Student: The target is a phage protein from Bacillaceae, with this sequence: MKLGQKVKFSKSLSKNQGYGVNYQYMTEEQKRELEEYGYIKLERFLEREHKEKEGFVCGKRNIVTTAWLEEIENPYSEWDLVQTDDVFETVYVIACDMRGLYRVREDDLEVIE

The starting design is an 87-residue minibinder: QEELIEELIEIMSELAELYGKYNENYNFDFSNEDVDPEELTKDVIKILASALINEIKEEAEYASEEFSEDLDKLVEKFEELKEKLDQ

Predicted starting complex, target first:
Amino acid sequence: MKLGQKVKFSKSLSKNQGYGVNYQYMTEEQKRELEEYGYIKLERFLEREHKEKEGFVCGKRNIVTTAWLEEIENPYSEWDLVQTDDVFETVYVIACDMRGLYRVREDDLEVIE
Amino acid sequence: QEELIEELIEIMSELAELYGKYNENYNFDFSNEDVDPEELTKDVIKILASALINEIKEEAEYASEEFSEDLDKLVEKFEELKEKLDQ
């Protein structure tokens, strides 16, 4: 796809609201999983379905869609959550308006001529 | 208009190099070979620049200090381009 190519889509990837390495924002299921295994899977981006949007291709880039949060004891005998094992996906970045870029998987894009 | 398109492409190329410098697994790739000036109007360029500025600012929030400083310089260049589009 070329710069400025007009496209449409109704599904995109948005940043997951529960992104922090902070225990207070974890769900009870996440806390239970972390206690049992010492790590949890983090979905950095989630699919979002929405009304069809039209936009212009800026390009494509790799983003981290999945990672793992692992408990590591720091030198002060406190526990920190560290992000590891990043999984990258290539997505198209689409400008629909002046607010920002939408991240769209190739299979979810349709070219408009 | 072609001068503004060339400036946009130059700044985007700098952004792509910067991402490659600080994280080789992050790439930003685009094609300018078939750029159509009728599709890349001033309004489209402004939309692209504005969206890229917001993307860069989001990335800078979690970047190392060195990476963030380089990203901020690119934001300045995109803002300057936007000002030219308003003239």

How does it sit?

Tutor: All structures here are predicted, and each binding outcome is calculated from them rather than measured. The binder's second helix lays Val44, Ile47, Leu48 and Ala51 across target Leu3, Phe56, Cys58, Ala95 and Leu101. Further along, its Glu55 forms salt bridges with target Arg61 and Arg103, and its Glu59 with Arg61. A binder loop makes backbone hydrogen bonds with target Lys60 and Asn62.

Student: The first round changes binder serine 50 to alanine, alanine 51 to phenylalanine, glutamate 55 to tyrosine and glutamate 59 to lysine. What happens?

Tutor: That is computed to be strongly unfavorable, with no reliable pose. Both acids facing target Arg61 disappear, and phenylalanine may crowd target Gly100 and Leu101, but no single cause is isolated.

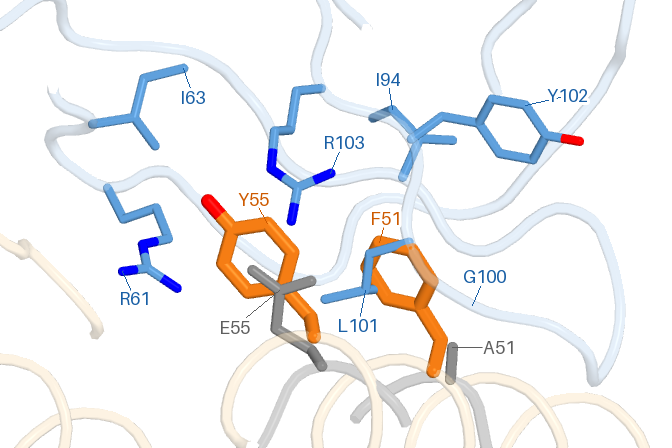
Binder alanine 51 to phenylalanine and glutamate 55 to tyrosine are overlaid on the earlier pose near target Arg61 and Leu101, with old side chains gray, new ones orange and target residues blue. In every panel, a dashed line is a polar contact in that particular model; the text counts only contacts that most of the models share.

Student: What about aspartate 29 to phenylalanine, valine 44 to methionine, isoleucine 47 to phenylalanine and glutamate 59 to arginine?

Tutor: These are also computed to be very unfavorable, leaving the binder's placement uncertain. Larger side chains may not fit where Val44 and Ile47 meet target Phe56, and arginine could repel target Arg61.

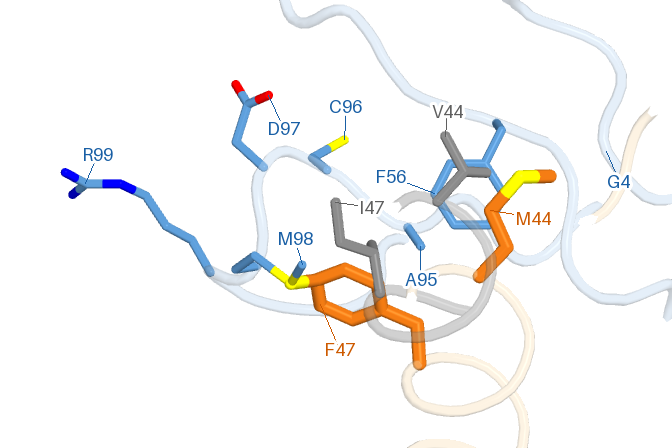
Binder isoleucine 47 to phenylalanine and valine 44 to methionine appear near target Phe56 and Met98.

Student: And glutamate 39 to tyrosine, leucine 40 to arginine, alanine 51 to glycine and tyrosine 62 to glutamate?

Tutor: Again the computed effect is strongly unfavorable, and no convincing complex emerges. The acid paired with target Lys2 is gone, a charge replaces the leucine against target Leu3, and glycine may loosen the helix.

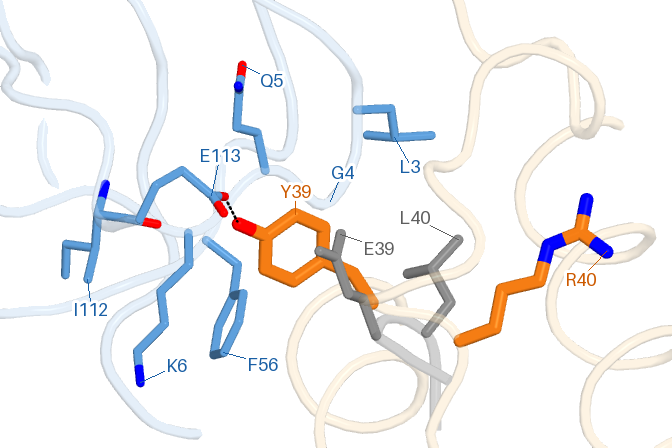
Binder glutamate 39 to tyrosine and leucine 40 to arginine appear near target Leu3 and Gln5.

Student: How do aspartate 34 to glutamate and isoleucine 47 to leucine fare?

Tutor: They are computed to be about neutral, so the starting design stays. Both keep their chemistry and their neighbors: Glu34 touches target Lys2, while Leu47 covers target Phe56, Ala95, Asp97 and Met98.

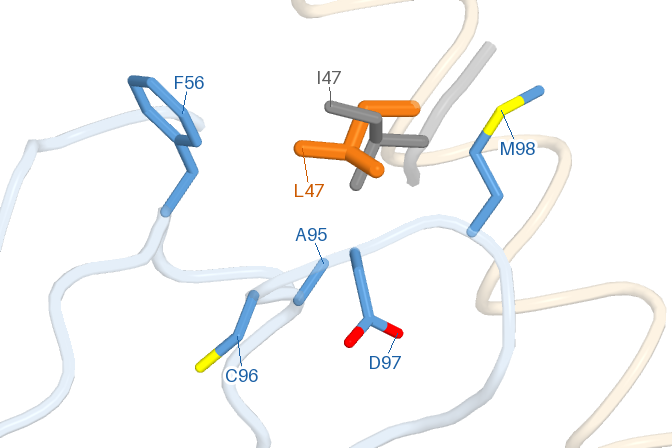
Binder isoleucine 47 to leucine is shown beside target Phe56 and Ala95.

Student: What of glutamate 39 to leucine with glutamate 55 to aspartate?

Tutor: The pair is computed to be favorable and gives the best design so far. Leu39 trades a salt bridge with target Lys2 for packing against Lys2 and Gln5. The shorter Asp55 still touches target Leu101 but loses its salt bridges in this model, and the binder loop loses backbone hydrogen bonds. The contacts don't clearly explain the gain.

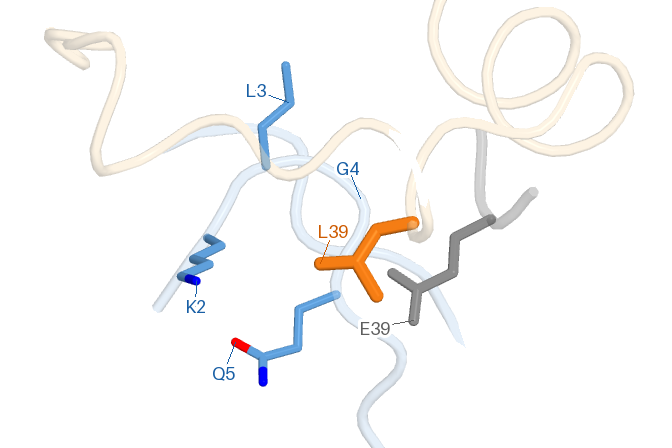
Binder glutamate 39 to leucine is shown beside target Lys2 and Gln5.

Student: On that design, what does leucine 48 to isoleucine do?

Tutor: Its computed effect is about neutral, and it isn't kept. Ile48 holds on to target Cys58 but leaves Leu3, while binder Ile47 gains contact with target Ala95 and Asp97, perhaps compensating.

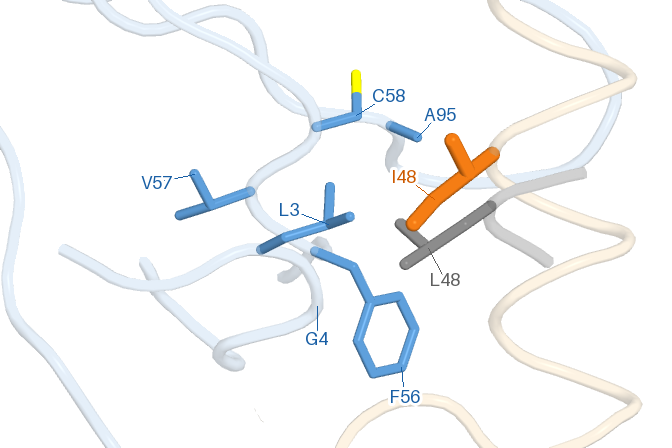
Binder leucine 48 to isoleucine appears with target Leu3 and Cys58.

Student: And isoleucine 47 to alanine?

Tutor: This substitution is computed to be favorable and is carried forward. Isoleucine rests on target Phe56, which alanine only grazes. Elsewhere, binder Tyr19 gains a hydrogen bond to target Arg61, and binder Asn25 to target Asn62, although other contacts lapse. Trimming the side chain may let the binder settle differently.

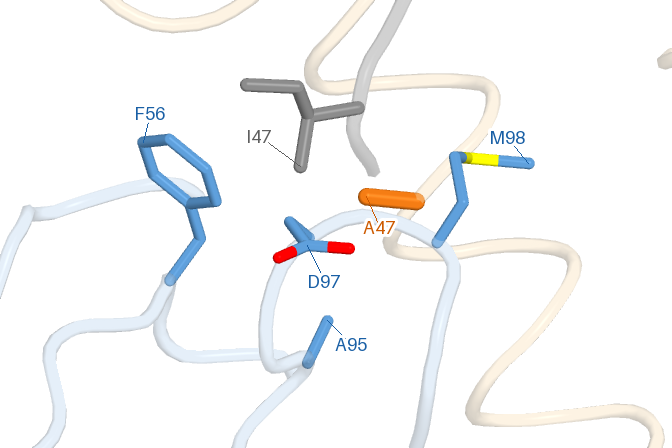
Binder isoleucine 47 to alanine appears with target Phe56 and Met98.

Student: What about asparagine 23 to glutamate, asparagine 27 to aspartate, aspartate 34 to tryptophan and glutamate 59 to tyrosine?

Tutor: That set is computed to be strongly unfavorable, without a dependable pose. The three original loop residues only brush the target, whereas Glu59 pairs with target Arg61. Losing that salt bridge may matter, as may tryptophan's bulk.

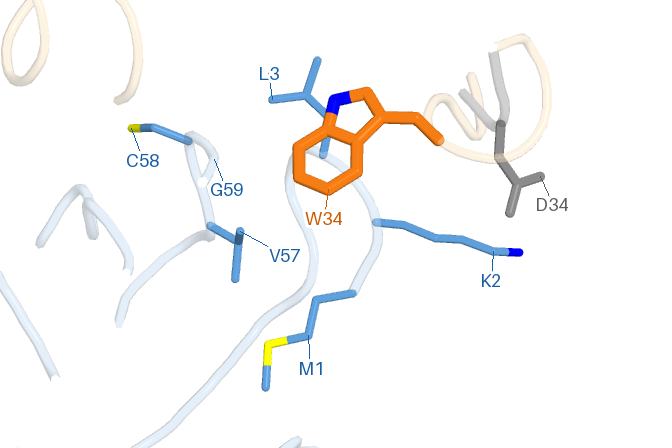
Binder aspartate 34 to tryptophan is overlaid on the earlier pose near target Lys2 and Leu3.

Student: The next round has alanine 47 to glutamate, leucine 48 to isoleucine, asparagine 54 to methionine and tyrosine 62 to glutamate. What results?

Tutor: Together they are computed to be favorable, making this the best design so far. Glu47 reaches target Phe56, while Ile48 leaves that ring but keeps target Leu3 and Cys58. Met54 extends asparagine's contact with target Leu101 to Gly100. Whereas Tyr62 lies against target Val21 and Arg44, Glu62 forms salt bridges with target Lys15 and Arg44. Both charge pairing and nonpolar packing plausibly contribute, but the credit belongs to the set.

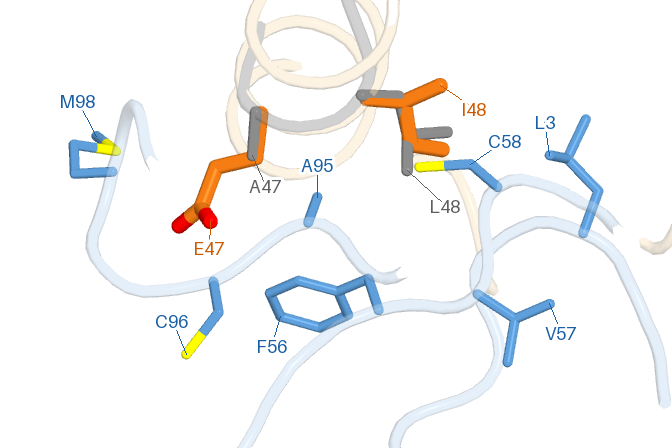
Binder leucine 48 to isoleucine and alanine 47 to glutamate appear with target Leu3, Phe56 and Cys58.

Student: How about aspartate 29 to glutamate and phenylalanine 30 to asparagine?

Tutor: The computed result is very unfavorable. Position 29 loses its backbone hydrogen bond with target Lys60, and position 30 its light contact around target Cys58. Binder Asn25 and Tyr26 also lose their bonds to target Asn62, suggesting that the original side chains help shape the loop.

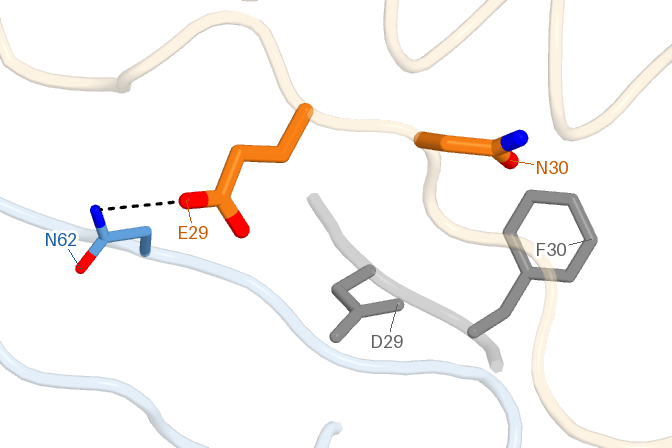
Binder aspartate 29 to glutamate and phenylalanine 30 to asparagine appear near target Asn62, with the old binder overlaid on the new pose.

Student: And phenylalanine 28 to tyrosine with glutamate 62 to glutamine?

Tutor: These are computed to be unfavorable. Tyr28 keeps target Arg61 but leaves Gly59, and uncharged Gln62 gives up the salt bridges to target Lys15 and Arg44. Either loss could contribute.

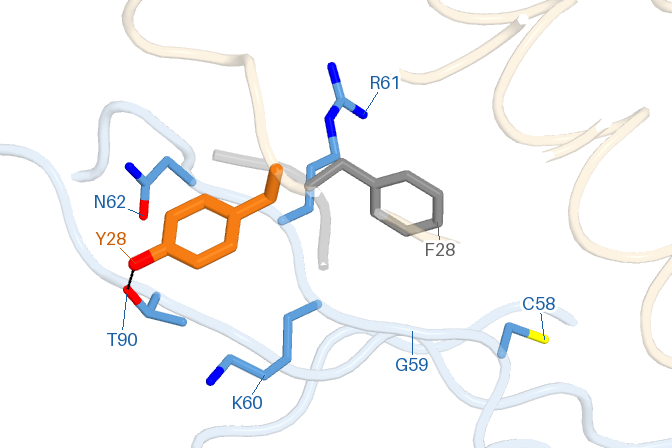
Binder phenylalanine 28 to tyrosine appears with target Gly59 and Arg61.

Student: What do leucine 40 to glutamate and glutamate 58 to arginine do?

Tutor: They are computed to be strongly unfavorable, and the binder shifts. Glu40 abandons the nonpolar target Leu3. Arg58 bonds to the backbone of target Arg99, replacing a salt bridge with target Arg103, which probably now repels it.

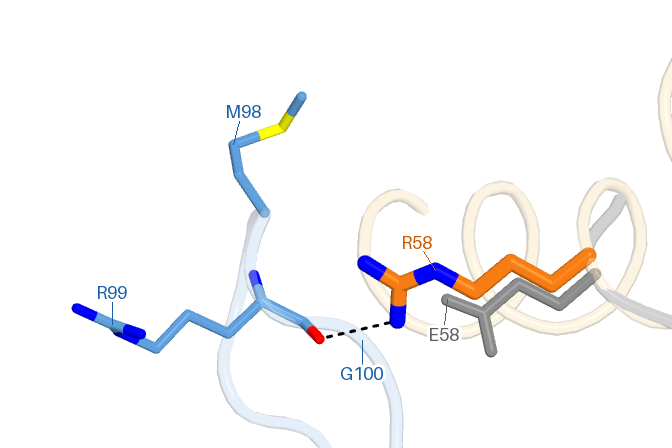
Binder glutamate 58 to arginine appears near target Arg99, with the old binder overlaid on the new pose.

Student: What about leucine 52 to glycine and glutamate 58 to aspartate?

Tutor: This round too is computed to be very unfavorable, with a displaced pose. Glycine loses leucine's packing against target Cys58 and may weaken the helix. Asp58 keeps the charge but no longer pairs with target Arg103, perhaps being too short.

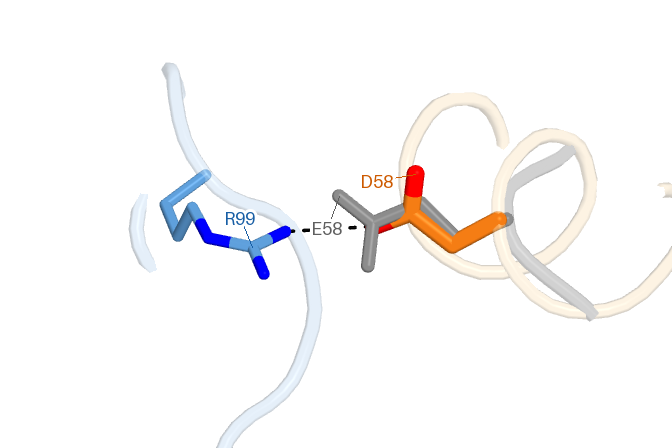
Binder glutamate 58 to aspartate appears near target Arg99, with the old binder overlaid on the new pose.

Student: And aspartate 34 to asparagine, isoleucine 48 to leucine, methionine 54 to asparagine and glutamate 62 to tyrosine?

Tutor: Their computed effect is strongly unfavorable. Leu48 regains target Phe56, but Asn34 withdraws from target Lys2, Asn54 loses target Gly100, and Tyr62 merely rests on target Arg44 without either salt bridge. Three substitutions restore earlier residues, consistent with Ile48, Met54 and Glu62 mattering as a group.

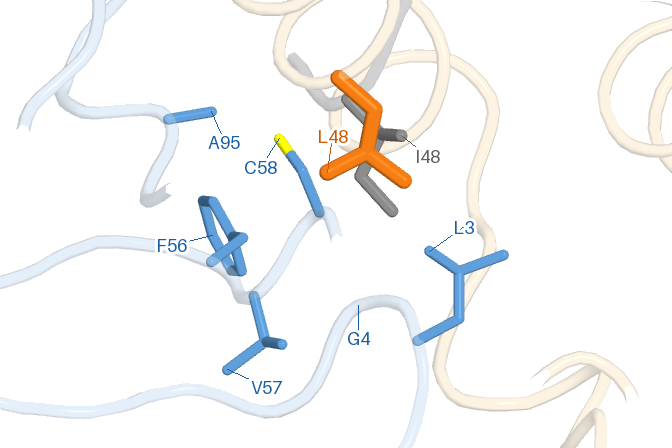
Binder isoleucine 48 to leucine appears with target Leu3, Phe56 and Cys58.

Student: How do asparagine 25 to leucine, leucine 40 to phenylalanine, isoleucine 48 to valine and glutamate 59 to glutamine fare?

Tutor: The combination is computed to be very unfavorable. Phe40 adds contact with target Gly4, but the smaller Val48 loses target Leu3, Gln59 lets go of target Arg61, and loop hydrogen bonds to target Asn62 break. These losses presumably outweigh the addition.

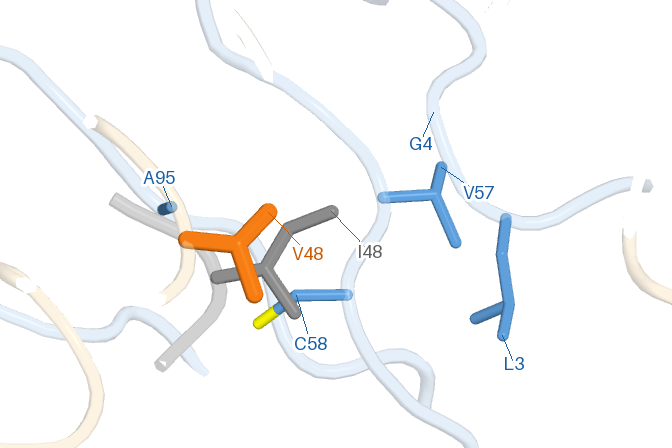
Binder isoleucine 48 to valine appears with target Leu3 and Cys58.

Student: What of aspartate 55 to threonine and glutamate 58 to lysine?

Tutor: They are computed to be strongly unfavorable, and the pose moves. In the best design so far, Asp55 pairs with target Arg61 and Arg103, and Glu58 with Arg103. Thr55 instead contacts target Leu101, while Lys58 finds no stable partner. Lost charge complementarity is the likely reason.

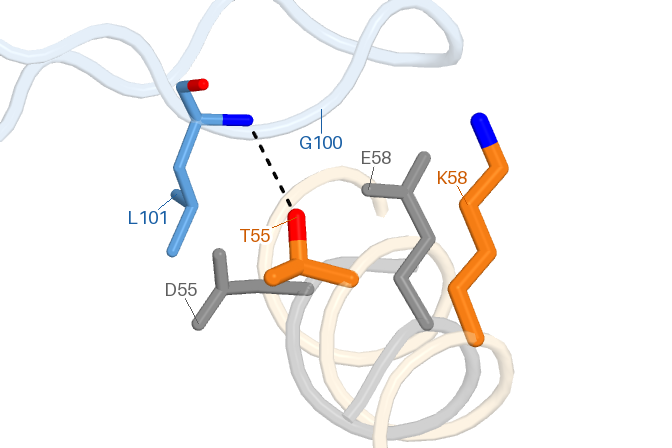
Binder aspartate 55 to threonine and glutamate 58 to lysine appear near target Gly100 and Leu101, with the old binder overlaid on the new pose.

Student: Which design is best overall?

Tutor: The one from the ninth round, carrying Leu39, Glu47, Ile48, Met54, Asp55 and Glu62. It is computed to be far more favorable than the start, with a confidently predicted interface: QEELIEELIEIMSELAELYGKYNENYNFDFSNEDVDPELLTKDVIKEIASALIMDIKEEAEEASEEFSEDLDKLVEKFEELKEKLDQ

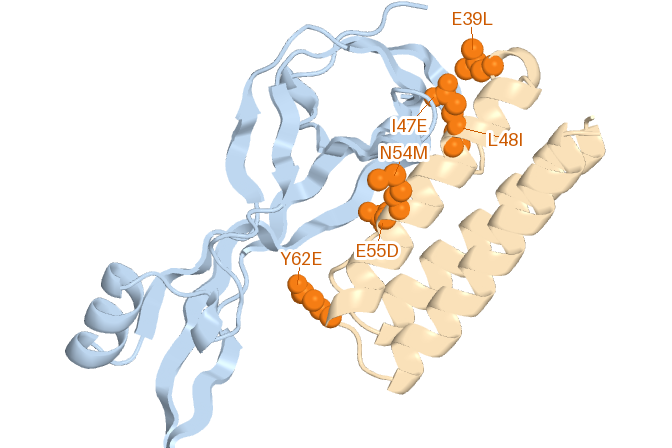
The final complex shows the target in pale blue and the binder in pale orange, with side chains that differ from the start as orange spheres.

Student: So what does this target want from a binder?

Tutor: The predictions favor acids at binder positions 55, 58, 59 and 62, facing target Arg61, Arg103, Lys15 and Arg44. They also favor nonpolar side chains at 39, 40, 44, 48, 52 and 54, with a small alanine at 51, covering the surface around target Leu3, Phe56, Cys58 and Leu101. Position 47 is more tolerant, accepting alanine or glutamate. The binder loop from 25 to 30 should keep its backbone bonds to target Lys60 and Asn62. Although the evidence comes from combined substitutions, the predictions argue against neutralizing or reversing those four acids, charging position 40, putting glycine in the contact helix, or disturbing that loop.